# Editing a minibinder against a Rikenellaceae lipoyl-binding domain

A lysine flanked by two methionines marks the binding site on this target, a lipoyl-binding domain-containing protein from Rikenellaceae. The binder is a three-helix protein of 67 residues. All structures and changes in binding described here are computational predictions, not experimental observations.

Target: MAEKQYDILETMHGCFQTTFSKKHLARKPWEPENPNHIKSNIPGTIVEVCVKEGQQVKAGDILIVFKAMKMNNNIRAAKDGKVLKIDVKEGDNVPNHTVMIEME

Starting binder: SNAAEMKALARQLTMLLQDNRHRITDEQYDRFMMRGYEITEKADDDDADAVLALRELILQARAAINQ

Predicted complex (target, then binder):
Amino acid sequence: MAEKQYDILETMHGCFQTTFSKKHLARKPWEPENPNHIKSNIPGTIVEVCVKEGQQVKAGDILIVFKAMKMNNNIRAAKDGKVLKIDVKEGDNVPNHTVMIEME
Amino acid sequence: SNAAEMKALARQLTMLLQDNRHRITDEQYDRFMMRGYEITEKADDDDADAVLALRELILQARAAINQ
């Protein structure tokens, strides 16, 4: 984590968004898993990031080639949507439960 | 070879869990995936014990899917 200053500001920004949205009632329950976040469920290495921020993708499109369990795994979009943020870079070693891509 | 079979079994496990994602809980999915990772991470290049452990893990995953 080389960008400590960033962590603080981003946290407050996220809280800020949440605050203004409390009224939207998340009619719903917080979801146990955010469907807009593409996460690693096991540790591994980012071999390739196959998309760019702002890119429109279809369900099934490959987003990331992820090496885990001694093999390359294609991480695919679960639904149609636009890539909002890419939180990893090629060559990164990530622990389990790392958010790799945020979808719109 | 055991190395090739281990890779094939690891892929079989991940596909099985993903294809049946809606039939198991998040906790079960994480547990099976993490266990597969642990087996393969500790395995030697030609590790028959790892192959057997992955086969057993796949049987357990199928049982959980069919509960």

Initially, binder helices 1 and 2 lie against the target's Met69, Lys70 and Met71, and helix 2 also covers target Asn41, Ile42 and Pro43. Each mutant is compared with the parent sequence, the best design up to that point. Edits always refer to the binder.

## 1. K7E + R11H + Y29R

In helix 1, Lys7 grazes target Lys70 and Met71, while Arg11 packs against Met71 and hydrogen-bonds to the Asn72 backbone. Tyr29, in helix 2, rests on target Asn41. The edits are predicted to be deleterious and are dropped. No reliable complex emerges, but histidine may be too short to replace Arg11.

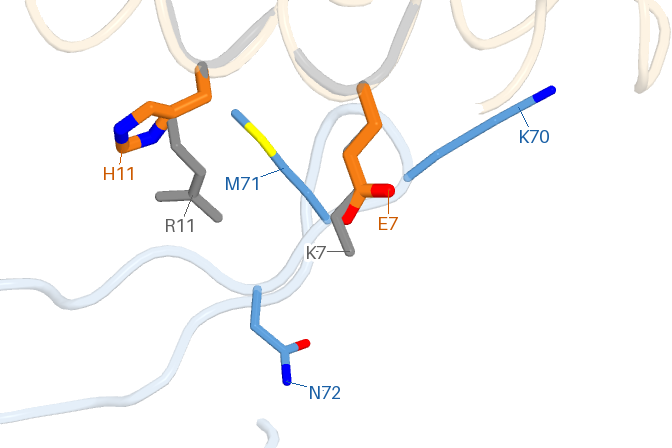
R11H and K7E superposed on the parent pose near target Lys70, Met71 and Asn72, with old side chains gray, new ones orange and target residues blue. Only one of the repeated predictions is pictured each time, with dashes for its possible hydrogen bonds; the text counts only contacts that most of the models share.

## 2. Q18E + Y29F + E56R

Tyr29 packs against target Asn41, whereas Gln18 (helix 1) and Glu56 (helix 3) make no lasting contact. Predicted affinity increases, and this mutant becomes the parent sequence. Phe29 keeps the packing, suggesting the hydroxyl is dispensable. Glu18 brushes Asn41, Arg56 stays clear, and binder Ala10 loses target Met71. These contacts do not clearly explain the gain.

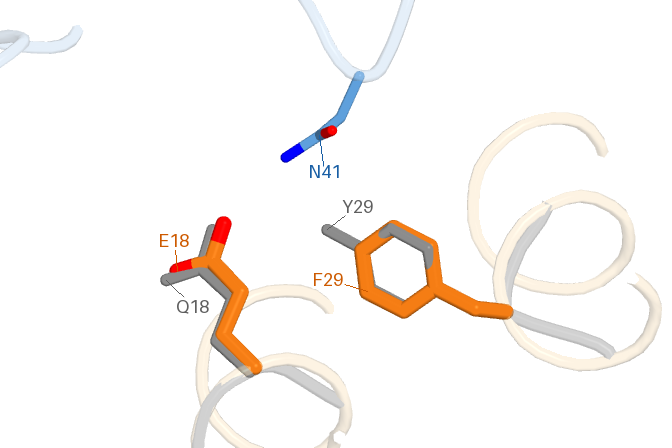
Y29F and Q18E beside target Asn41, with the old binder superposed on the new pose.

## 3. F29A + Y37D

Both aromatics belong to helix 2: Phe29 covers target Asn41, and Tyr37 covers Ile42 and Pro43. The substitutions are expected to hurt greatly and are discarded. The binder cannot be placed confidently, plausibly because both rings are gone and a carboxylate faces a nonpolar patch.

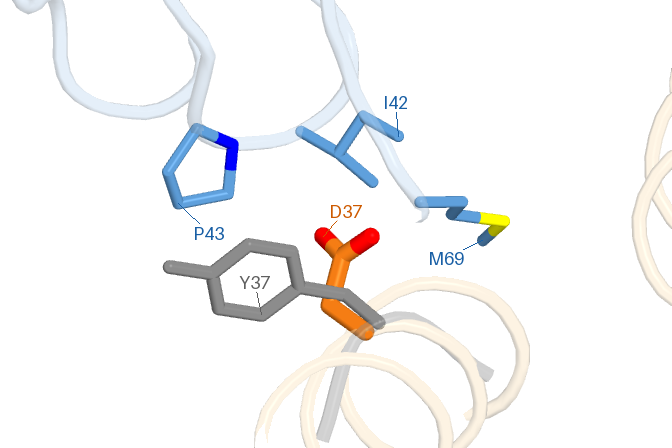
Y37D overlaid on the parent pose near target Ile42, Pro43 and Met69.

## 4. A10N + R11D

Helix 1 meets target Met69 through Ala10 and Met71 through Arg11. This pair is predicted to weaken binding sharply, so the parent sequence stands. The binder shifts, with Asn10 still against Met69 but Asp11 disengaged. Aspartate probably lacks the long aliphatic stem that lets arginine lie along a methionine.

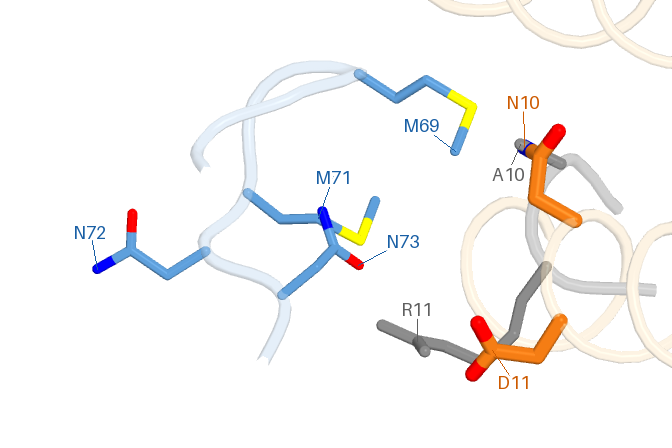
R11D and A10N near target Met69, Met71, Asn72 and Asn73.

## 5. M6R + E27D + T40G

Met6, in helix 1, grazes target Lys70. In helix 2, Glu27 has no steady partner, while Thr40 packs on target Met69 and hydrogen-bonds to Lys70 through its backbone. The combination is predicted to be beneficial and is carried forward.

Binder Arg6 and Glu41 now both hydrogen-bond to the Met69 backbone, and binder Met33 gains packing on target Asn41. Gly40 only skims the loop, and Asp27 remains free. Removing threonine may let the loop settle within reach of polar partners, though no edit is tested alone.

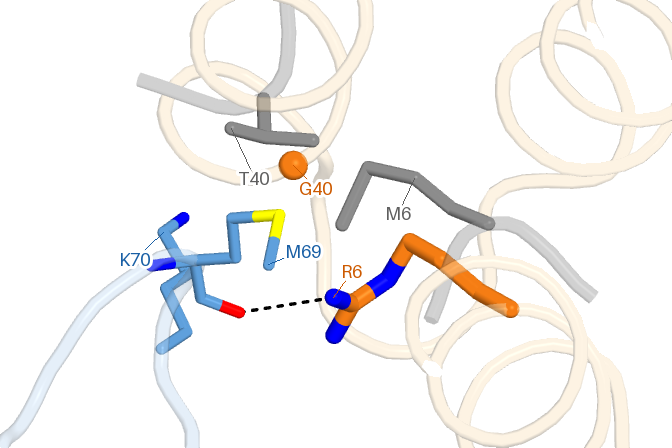
T40G and M6R beside target Met69 and Lys70.

## 6. F29Y + G36E + E41R

Along helix 2, Phe29 rests on target Asn41, Gly36 skims Met69, and Glu41 engages Met69 and Lys70. Predicted affinity decreases steeply, and the edits are rejected. No dependable pose results. Glu36 may crowd Met69, and Arg41 brings positive charge toward Lys70.

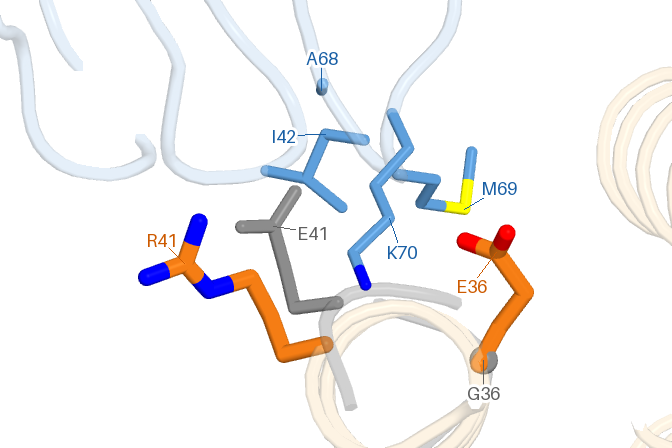
E41R and G36E overlaid on the parent pose near target Ile42, Ala68, Met69 and Lys70.

## 7. D26G + Q28E

Early in helix 2, Asp26 lightly touches target Trp30, and Gln28 has no stable contact. The edits are predicted to strengthen binding and join the parent sequence.

The binder repositions: Glu28 forms a salt bridge with target Arg27, and binder Ile24 makes a backbone-to-backbone hydrogen bond with Trp30, which Gly26 still only grazes. Charge pairing and glycine's flexibility may together help the binder engage this additional target loop.

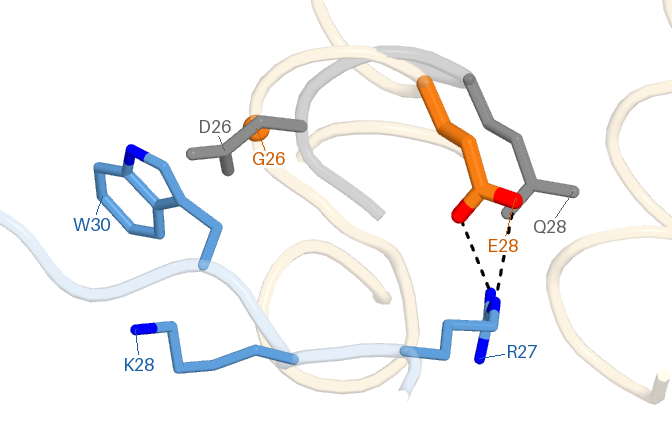
Q28E and D26G near target Arg27, Lys28 and Trp30.

## 8. E41Q + A43L

Glu41 hydrogen-bonds to the target Met69 backbone. Its own backbone, like that of Ala43 in the following loop, bonds to target Lys70. The mutant is predicted to be strongly deleterious and is set aside. In a shifted pose, Gln41 keeps the Met69 bond but loses Lys70, which Leu43 retains. Binder Asp30 also loses target His97. Removing negative charge near the lysine may contribute.

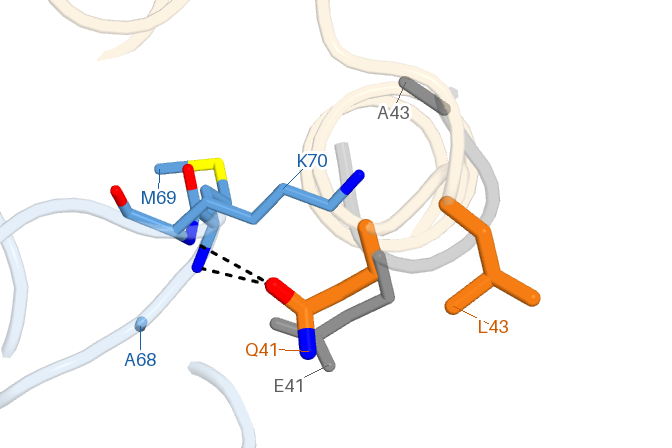
E41Q and A43L near target Ala68, Met69 and Lys70, with the old binder superposed on the new pose.

## 9. E18L + E28R

In the parent sequence, Glu18 hydrogen-bonds to target Asn41, and Glu28 pairs with target Arg27. Replacing them is expected to hurt badly, so both stay. No trustworthy complex is obtained. Leucine's side chain cannot hydrogen-bond, and Arg28 would likely repel Arg27.

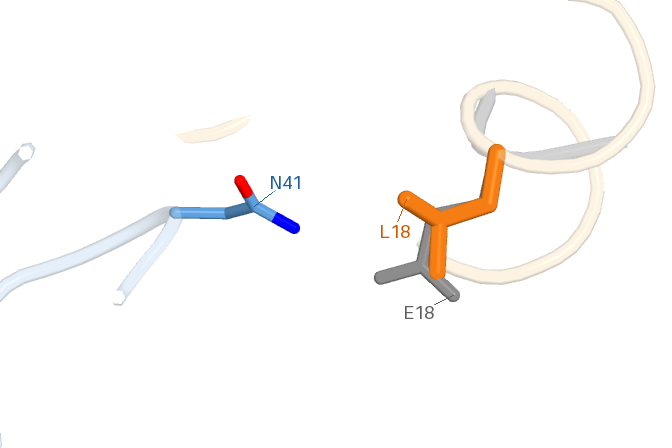
E18L overlaid on the parent pose beside target Asn41.

## 10. F29Y + G40T

Phe29 packs on target Asn41, and Gly40 skims Met69 and Lys70. Restoring both starting residues causes a large drop in predicted affinity, and the mutant is dropped.

Tyr29 adds a hydrogen bond to Asn41, and Thr40 regains its earlier contacts. However, the binder moves, its Glu18 and Glu41 lose their bonds to target Asn41 and Met69, and its Arg6 approaches the like-charged Lys70. The local gains apparently cost more elsewhere.

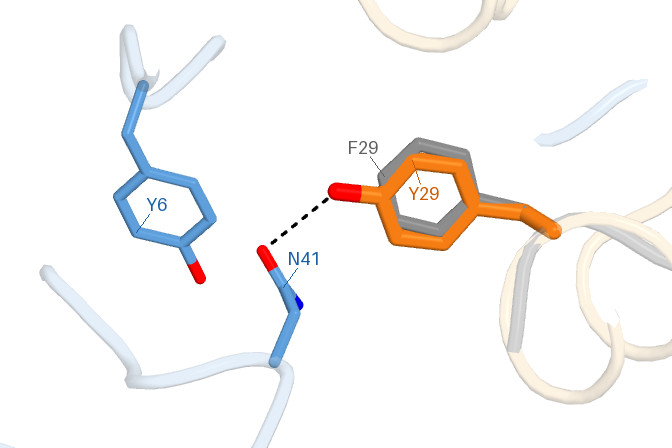
F29Y with target Tyr6 and Asn41, the old binder superposed on the new pose.

## 11. A10K + A64N

Ala10 sits against both target Met69 and Met71, while Ala64, in helix 3, grazes target Arg27. The edits are predicted to weaken binding greatly and are not kept. The pose becomes uncertain, perhaps because a long, charged lysine fits poorly against the methionines.

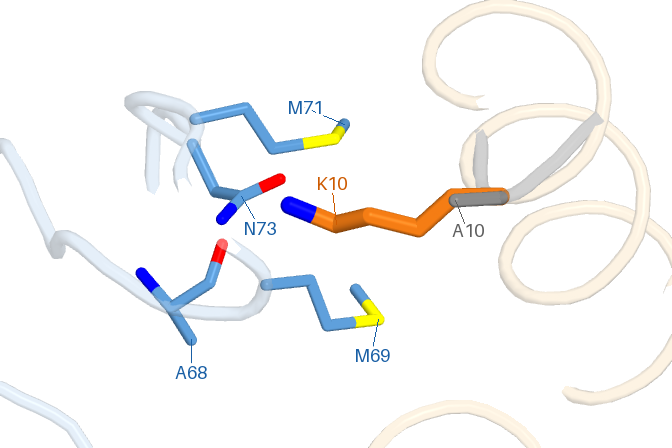
A10K overlaid on the parent pose near target Ala68, Met69, Met71 and Asn73.

## 12. R21M + H22D

At the end of helix 1, Arg21 packs on target Trp30 and hydrogen-bonds to Asn41, while His22 brushes target Pro29 and Trp30. Predicted affinity decreases markedly, leaving the parent sequence unchanged. Met21 keeps the Trp30 packing and adds a backbone bond there, but loses Asn41. Asp22 grazes only Pro29. Arginine's ability to link both target residues probably matters.

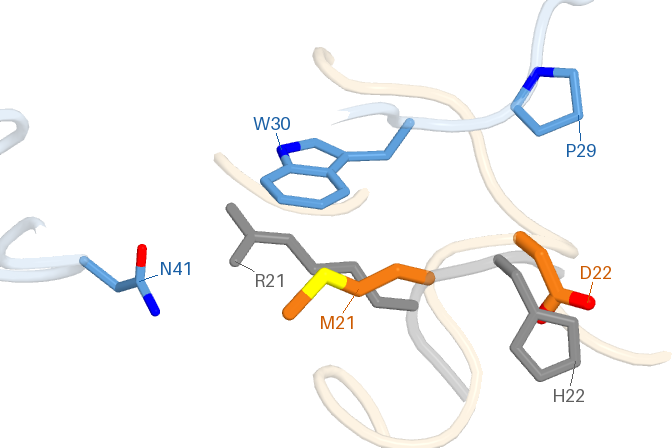
R21M and H22D near target Pro29, Trp30 and Asn41.

## 13. E28L + F29M

Glu28 holds the salt bridge to target Arg27, and Phe29 lies on Asn41. This pair is predicted to be highly deleterious and is discarded. The binder relocates, with Leu28 on target Phe20, Met29 unengaged, and new contacts at target Tyr6. Binder Arg21, Ile24 and Thr25 lose their hold on target Trp30 and Arg27, suggesting that the replaced pair helps set the orientation.

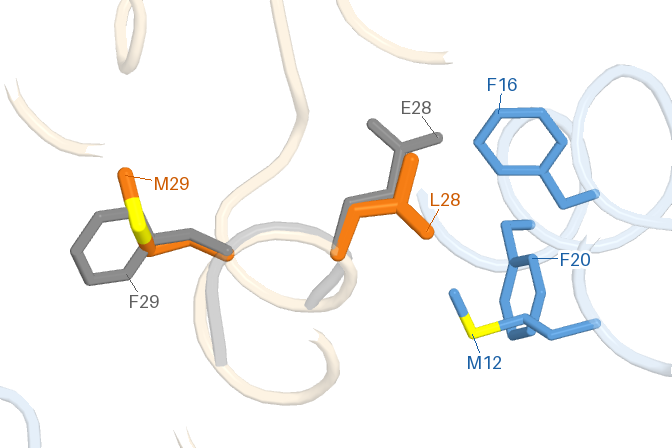
E28L and F29M with target Met12, Phe16 and Phe20, the old binder superposed on the new pose.

## 14. E18F + G26L + D30S

Glu18 and Asp30 (helix 2) hydrogen-bond to target Asn41 and His97, respectively, and Gly26 grazes Trp30. The edits are expected to hurt considerably and are rejected. After a shift, Leu26 and binder Phe29 pack on Trp30, but Phe18 merely brushes Asn41 and Ser30 loses His97. The extra packing seemingly cannot replace the polar contacts.

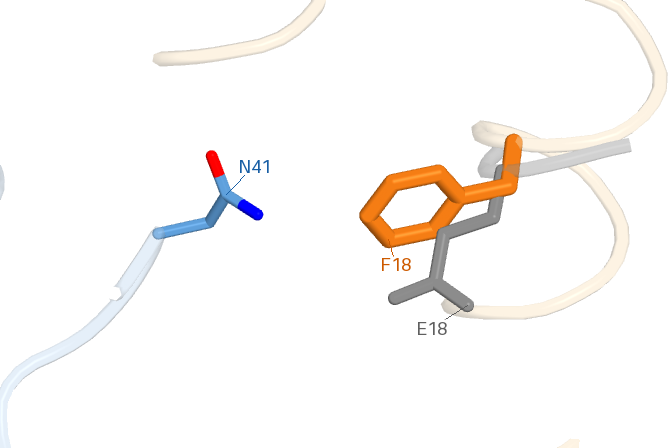
E18F beside target Asn41.

## 15. E28D + F29Y + A43I

Glu28 pairs with target Arg27, Phe29 covers Asn41, and the Ala43 backbone bonds to Lys70. Despite two conservative edits, predicted affinity decreases sharply, and the parent sequence remains. No confident placement is found, so the cause is unclear, although aspartate may fall short of Arg27.

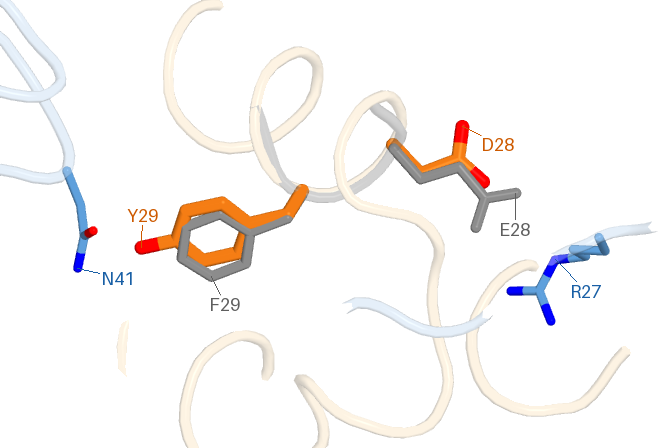
F29Y and E28D overlaid on the parent pose near target Arg27 and Asn41.

## 16. T14E + Y37L + A64Y

Tyr37 spans target Ile42 and Pro43, while Thr14 (helix 1) grazes Met69 and Ala64 grazes Arg27. The mutant is predicted to weaken binding severely and is abandoned. Its pose is unreliable. Leucine may lack the flat face that suits proline, or the two enlarged side chains may crowd the interface.

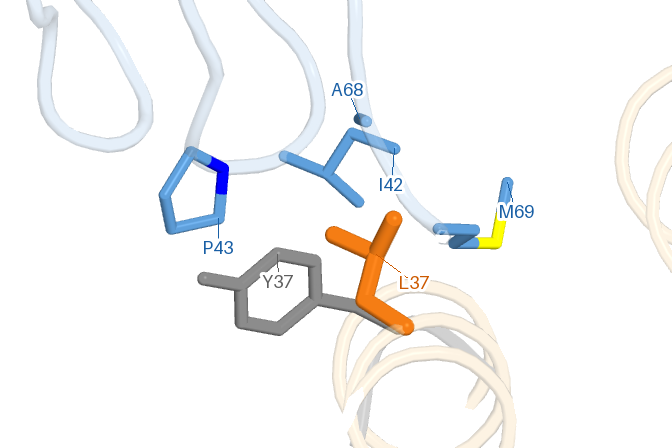
Y37L overlaid on the parent pose near target Ile42, Pro43, Ala68 and Met69.

## 17. F29Y + E41P

Phe29 contacts target Asn41, and Glu41 hydrogen-bonds to Met69 and Lys70. The pair is predicted to be strongly deleterious and is not retained. No credible complex emerges. Proline lacks both a carboxylate and a backbone NH, and may distort the end of helix 2.

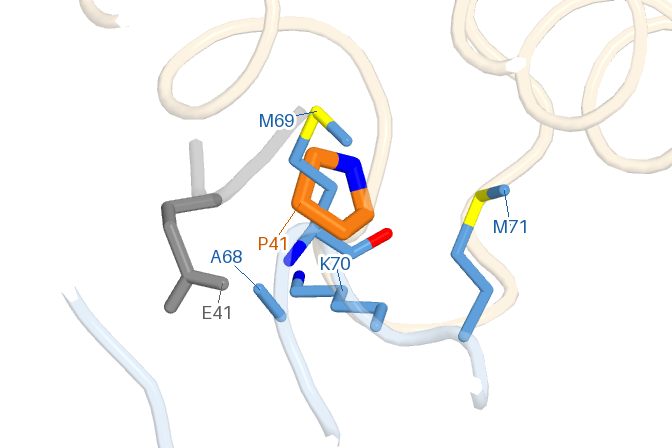
E41P overlaid on the parent pose near target Ala68, Met69, Lys70 and Met71.

## 18. R6E + A10E

Arg6 bonds to the target Met69 backbone, and Ala10 packs against Met69 and Met71. Two glutamates here are expected to hurt greatly and are rejected. The binder has no well-defined placement. Glu6 presumably cannot donate the same hydrogen bond, and Glu10 would press a charge against nonpolar side chains.

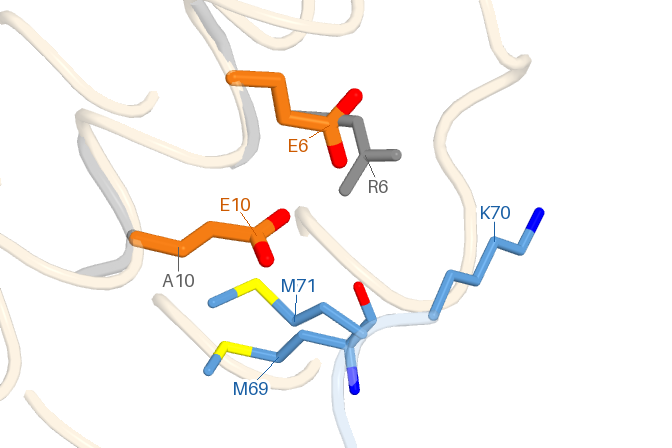
A10E and R6E overlaid on the parent pose near target Met69, Lys70 and Met71.

## The final design

The best design is mutant 7, carrying M6R + Q18E + D26G + E27D + Q28E + Y29F + T40G + E56R. Its predicted binding is far stronger than that of the starting binder, and its interface is modelled with confidence.

Final binder: SNAAERKALARQLTMLLEDNRHRITGDEFDRFMMRGYEIGEKADDDDADAVLALRRLILQARAAINQ

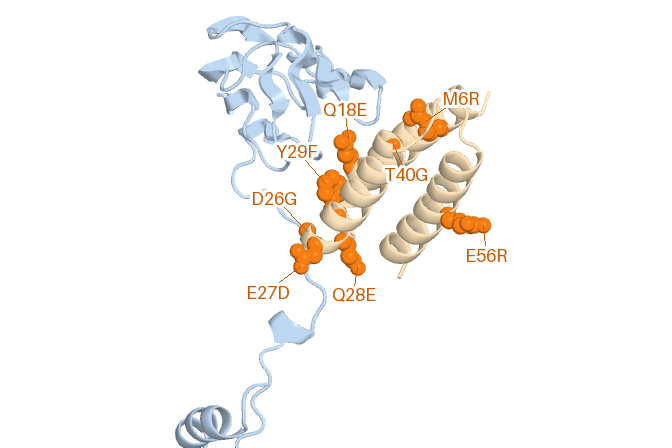
The final complex, with the target pale blue, the binder pale orange, and side chains that differ from the start as orange spheres.

## What the target wants

Because edits come in groups, single-position preferences are inferences. Around target Met69, Lys70 and Met71, the predictions favor small residues at binder positions 10 and 40, a long side chain such as Arg11 along Met71, and hydrogen bonds to the loop from Arg6, Glu41 and the Ala43 backbone.

At target Ile42 and Pro43, they favor nonpolar cover from binder Met33, Met34 and aromatic Tyr37. Target Asn41 suits the ring of binder Phe29 together with the polar groups of Glu18 and Arg21, and target His97 suits binder Asp30. Beside target Arg27 and Trp30, the favored arrangement is an acidic Glu28, a flexible Gly26, and packing from Arg21.

The predictions disfavor large or charged residues at position 10, loss of the acids at 18, 28, 30 and 41, and loss of the rings at 29 and 37. Every mutant restoring Tyr29 also fares much worse, though always alongside other edits. Above all, they argue against trading established hydrogen bonds and salt bridges for extra hydrophobic packing.